# Nanobody mutations against the DNA mimic protein DMP19 domain

The target is a DNA mimic protein DMP19 C-terminal domain-containing protein from Bacillaceae: MSNIEEKYLEMSHKIQEKESEAGLEGLNSNERQFYLVDSLLMELNNGGFDQYFSNSAGEFWSETFAVMEKLGITFLASLGLKANKIYHSNKSEDDKLDKFDDLDDKFYAKMEYEETYKKLLSLLS

The starting binder is a nanobody (VHH): QVQLVESGGALVQPGGSLRLSCAASGFTQGIGSMRWYRQAPGKEREWVAGIRGRSSYTKYEDSVKGRFTISRDDARNTVYLQMNSLKPEDTAVYYCAKRQGGISLPNGDYWGQGTQVTVSS

The target site is mostly helical, with Gly47 and Asn55 in loops, and mixes acidic, polar and hydrophobic side chains. Numbering is sequential along each chain, not by an antibody scheme, and every mutation is in the binder. All structures and binding changes here are computed predictions, not laboratory measurements.

## The three CDR loops

What does asparagine in place of Lys98, in CDR3, do to the starting design?

The start has no reliably modelled placement, so the lysine's partners are unknown. The mutation is predicted to impair binding. The variant cannot be placed either, leaving no contacts to explain the result, and the start is kept.

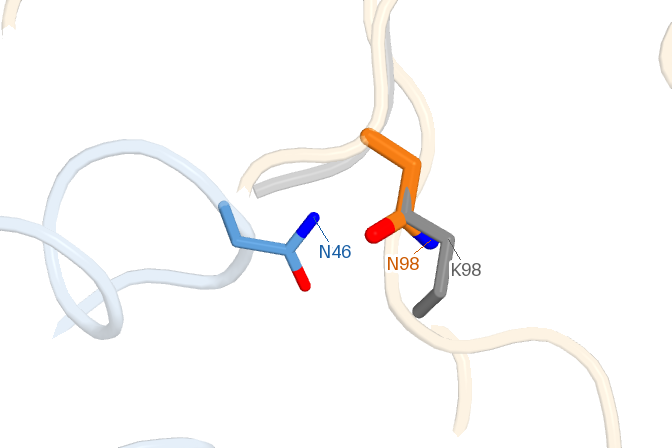
Asparagine (orange) in place of Lys98 (gray), with target Asn46 (blue). Throughout, dashed lines are the polar contacts of just the one model drawn; only those that persist from model to model count as bonds in the text.

What about histidine in place of Arg35 in CDR1, with serine in place of Arg54 in CDR2?

Neither arginine has assignable contacts in the start. The predicted effect is negative, and the placement stays uncertain. Losing positive charge may matter against an acidic site.

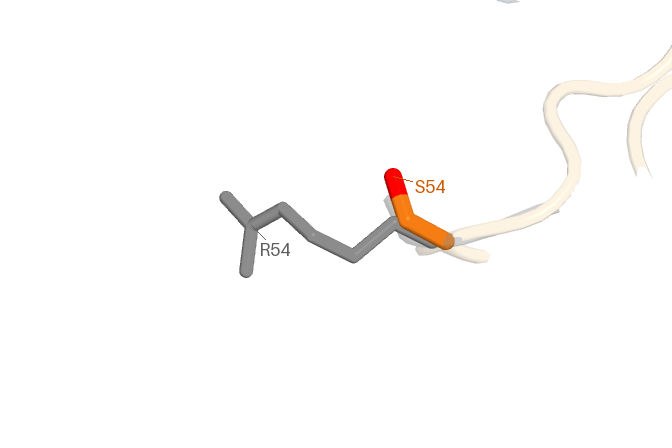
Serine in place of Arg54, with no target residue close enough to draw.

How does the start fare with isoleucine in place of Tyr57 in CDR2 and valine in place of Asn107 in CDR3?

The old contacts are again unknown. The pair brings a large predicted gain and is carried forward as the best design so far. Val107 rests against target Tyr108, while Ile57 only grazes target Ser54 and Asn55. A nonpolar side chain plausibly suits the aromatic ring, but this step cannot divide the credit.

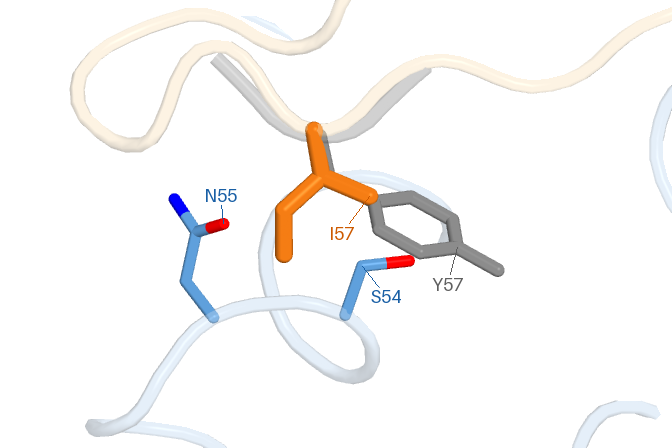
Isoleucine in place of Tyr57, with target Ser54 and Asn55.

## Around target Asp50, Glu93 and Asp101

What follows from tyrosine in place of Gly32 and serine in place of Arg35, both in CDR1?

Gly32 brushes target Asn46 and Gln51, while Arg35 lies against target Leu97 and forms a salt bridge with Asp101. The pair is predicted to be highly deleterious, and no dependable placement remains. Crowding by the ring, the missing charge or both could be responsible.

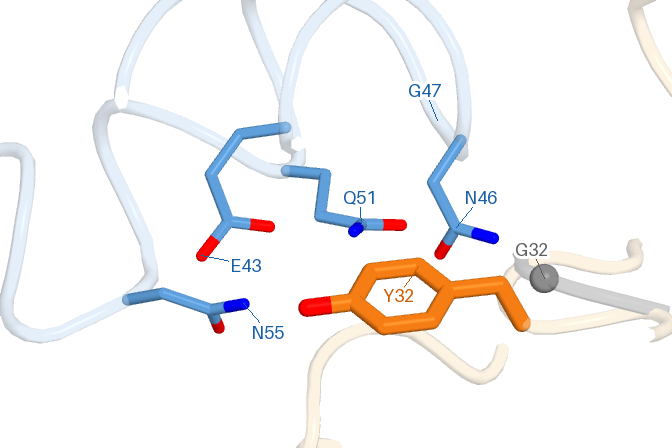
Tyrosine in place of Gly32, with target Glu43, Asn46, Gly47, Gln51 and Asn55.

What happens with lysine in place of Arg52 in CDR2 and leucine in place of Ile103 in CDR3?

Arg52 pairs with target Asp50 and leans on Gln51 and Ser54; Ile103 sits against target Glu5 and Tyr113. The step is predicted to be neutral and is not kept. Lys52 forms salt bridges with target Asp50 and Glu93, and Leu103 moves to target Asn45. Binder Ser55 gains hydrogen bonds to target Ser54 and Asn55, while binder Gly53 loses its bond to the latter. Preserving the charge probably helps these exchanges balance.

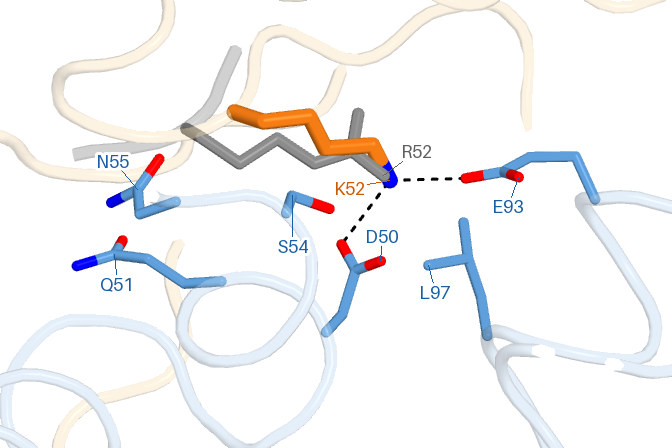
Lysine in place of Arg52, with target residues including Asp50, Ser54 and Glu93.

Does binding change with asparagine in place of Lys59 in CDR2 and tryptophan in place of Gln100 in CDR3?

Lys59 makes a salt bridge with target Glu93, and Gln100 lightly contacts target Asn45 and Tyr108. The result is a large predicted loss, with no trustworthy placement. Either the lost ion pair or the bulky indole might account for it.

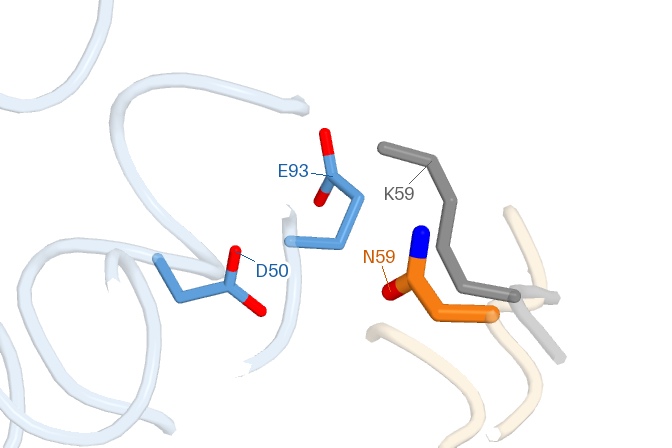
Asparagine in place of Lys59, with target Asp50 and Glu93.

What does asparagine in place of Arg35 do alone?

The arginine spans target Leu97 and Asp101. This mutation is predicted to impair binding severely, and the complex becomes uncertain. A short, neutral amide presumably supplies neither the reach nor the charge.

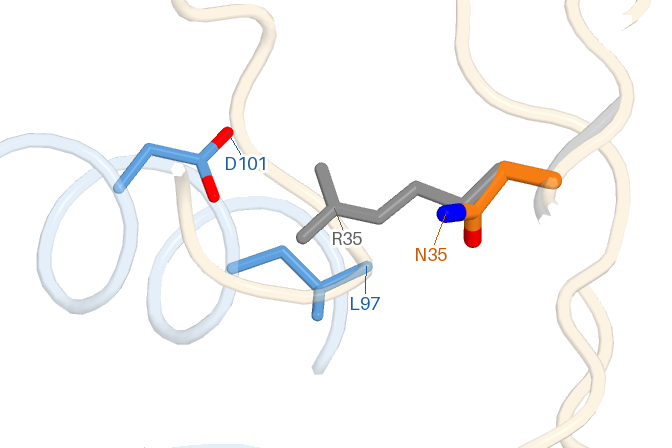
Asparagine in place of Arg35, with target Leu97 and Asp101.

And isoleucine in place of Arg35?

One of the arginine's partners, target Leu97, is hydrophobic. The predicted effect is strongly negative, without a reliable placement. Isoleucine could in principle meet the leucine, but it cannot form a salt bridge with target Asp101.

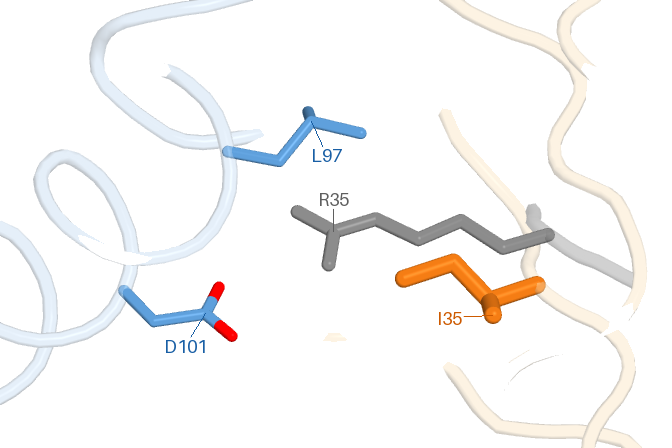
Isoleucine in place of Arg35, with target Leu97 and Asp101.

How does tyrosine in place of Arg52 compare?

Arg52 contacts target Asp50, Gln51 and Ser54. Tyrosine is predicted to be very harmful and leaves the binder's position unresolved. Since the variant with lysine holds level, this spot seems to need a flexible, positive side chain.

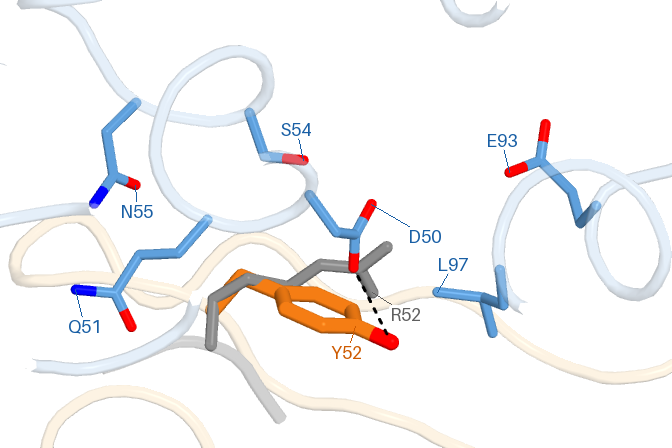
Tyrosine in place of Arg52, with target residues including Asp50, Gln51 and Ser54.

What comes of leucine in place of Arg35?

The contacts at stake are again target Leu97 and Asp101. A large predicted loss follows, with no settled placement. Polar and nonpolar single replacements fare alike, suggesting that arginine's charge and length are what count.

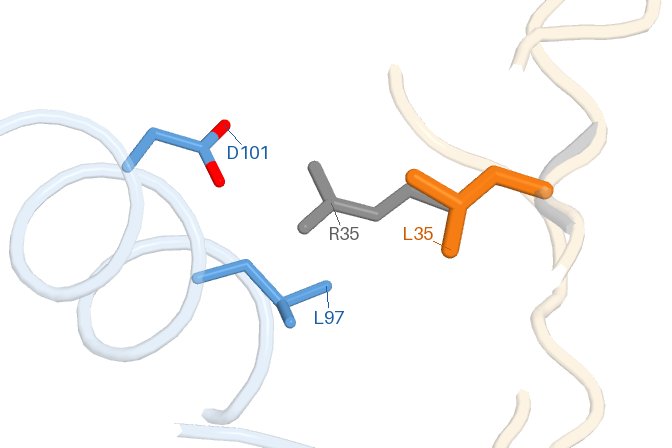
Leucine in place of Arg35, with target Leu97 and Asp101.

## CDR3 and the target's aspartate cluster

What is the effect of proline in place of Arg99 in CDR3?

Arg99 forms salt bridges with target Asp101, Asp104 and Asp105, and hydrogen-bonds to the Asp101 backbone. Proline is predicted to be strongly deleterious, and the variant cannot be placed with confidence. It removes the charge facing three carboxylates and may also distort the loop.

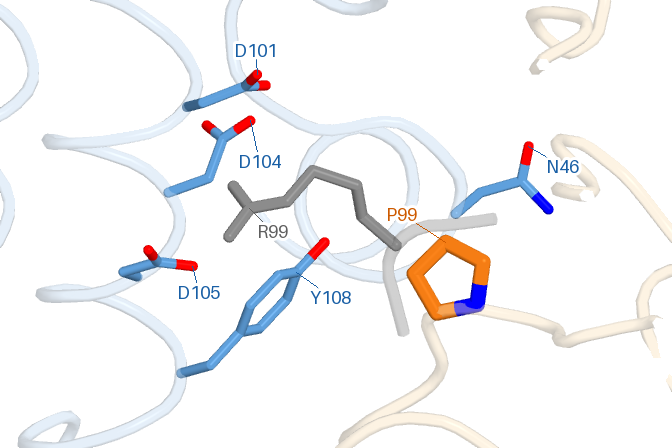
Proline in place of Arg99, with target residues including Asp101, Asp104 and Asp105.

What about glutamate in place of both Arg54 and Arg99?

Arg54 pairs with target Glu43, and Arg99 with the three aspartates. Together the mutations are predicted to impair binding greatly, and no credible complex emerges. Repulsion between like charges is a likely cause, though neither reversal is tested alone.

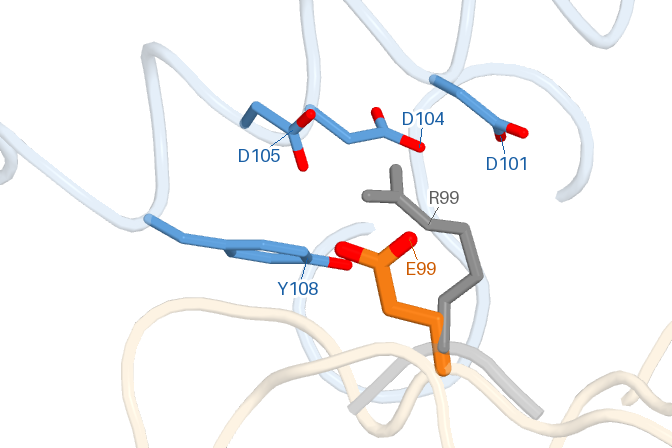
Glutamate in place of Arg99, with target Asp101, Asp104, Asp105 and Tyr108.

## CDR1, CDR2 and their surroundings

How do asparagine in place of Ser33 in CDR1 and asparagine in place of Val107 fare?

Ser33 hydrogen-bonds to target Gln51 and, backbone to backbone, to Asn46. Val107 lies on target Tyr108. The pair is predicted to be harmful. The binder shifts: Asn33 bonds to target Asp50 and Gln51, Asn107 has no lasting partner, and binder Gly53 and Ser55 lose their bonds to target Asn55. The shift and the lost packing may both contribute.

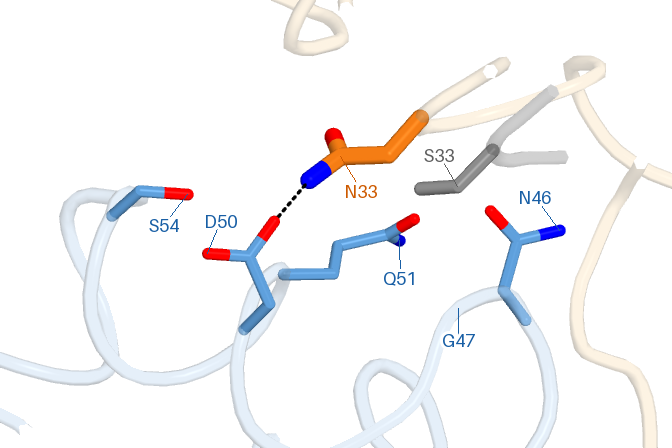
Asparagine in place of Ser33, with target residues including Asn46, Asp50 and Gln51.

What does isoleucine in place of Thr28, in CDR1, do?

Thr28 makes no persistent contact with the target. The mutation is predicted to be beneficial and joins Ile57 and Val107 in the best design so far. Ile28 has no lasting partner either, so contacts do not explain the gain.

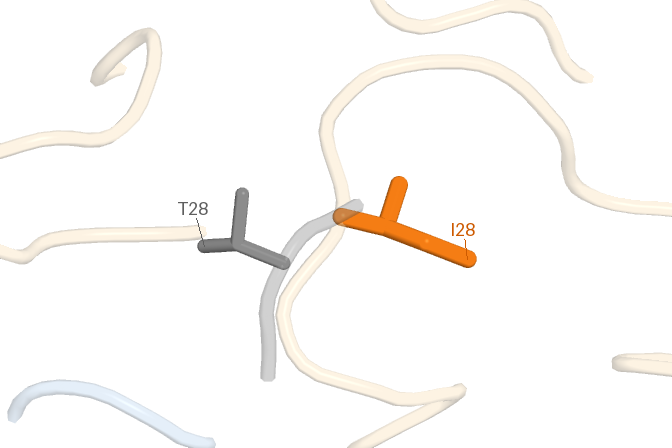
Isoleucine in place of Thr28, with no target residue close enough to draw.

What happens with arginine in place of Lys59?

The lysine forms a salt bridge with target Glu93. The outcome is a predicted loss, so lysine stays. Arg59 keeps the bridge and packs against that glutamate, and binder Lys98 gains a hydrogen bond to the backbone of target Asn46. These contacts leave the loss unexplained.

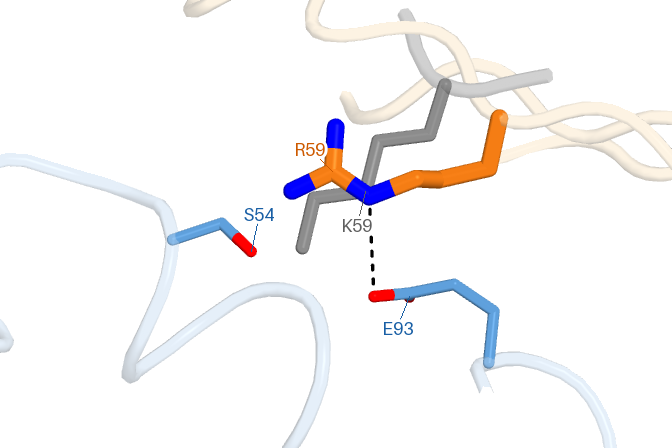
Arginine in place of Lys59, with target Ser54 and Glu93.

How does the design respond to asparagine in place of Arg35 with leucine in place of Arg54?

Arg35 engages target Leu97 and Asp101, and Arg54 pairs with target Glu43. The predicted effect is strongly negative. The binder sits differently, with Asn35 lacking a stable contact and Leu54 skimming target Ser54 and Asn55. Two salt bridges are gone, but Asn35 alone brings a large predicted loss in an earlier step, so the leucine's share is unclear.

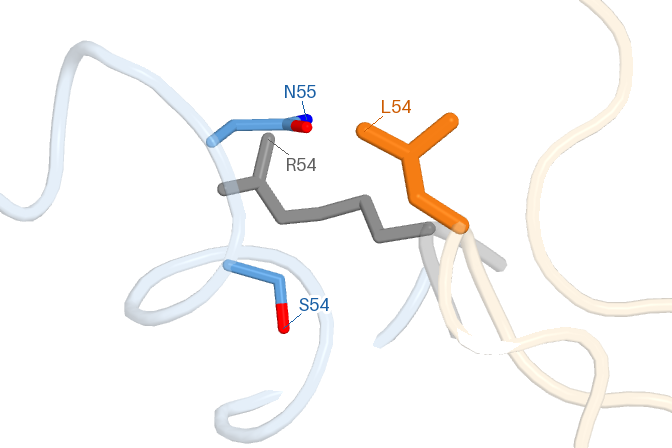
Leucine in place of binder Arg54, with target Ser54 and Asn55.

## The whole interface

The best design overall carries Ile28, Ile57 and Val107: QVQLVESGGALVQPGGSLRLSCAASGFIQGIGSMRWYRQAPGKEREWVAGIRGRSSITKYEDSVKGRFTISRDDARNTVYLQMNSLKPEDTAVYYCAKRQGGISLPVGDYWGQGTQVTVSS

It shows a large predicted gain over the start, and its interface is modelled with moderate confidence.

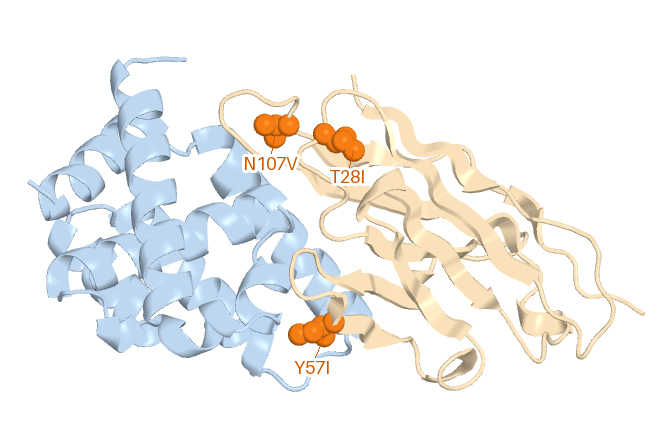
The final complex, with the target pale blue, the binder pale orange and side chains that differ from the start as orange spheres.

The predictions favor positive side chains facing this target's carboxylates. The clearest cases are binder Arg35 against target Asp101 and Leu97, binder Arg52 against target Asp50 and Glu93, and binder Arg99 against the aspartate cluster. Lysine appears tolerable at position 52 and is preferred to arginine at 59. Binder Arg54 pairs with target Glu43, though its contribution is never isolated.

Around these charges, the favored design packs binder Val107 against target Tyr108, binder Ile103 against target Glu5 and Tyr113, and framework Trp47 against target Glu93, Asp94 and Leu97. The binder's small Ser33, Gly53, Ser55, Gly101 and Gly102 supply hydrogen bonds to target Asn45, Gln51 and Asn55. Ile28 is favored without a steady contact.

The predictions argue against removing or reversing the interface's positive charges. Less certainly, because they appear only in paired mutations, bulky rings at binder positions 32 and 100 are also best avoided.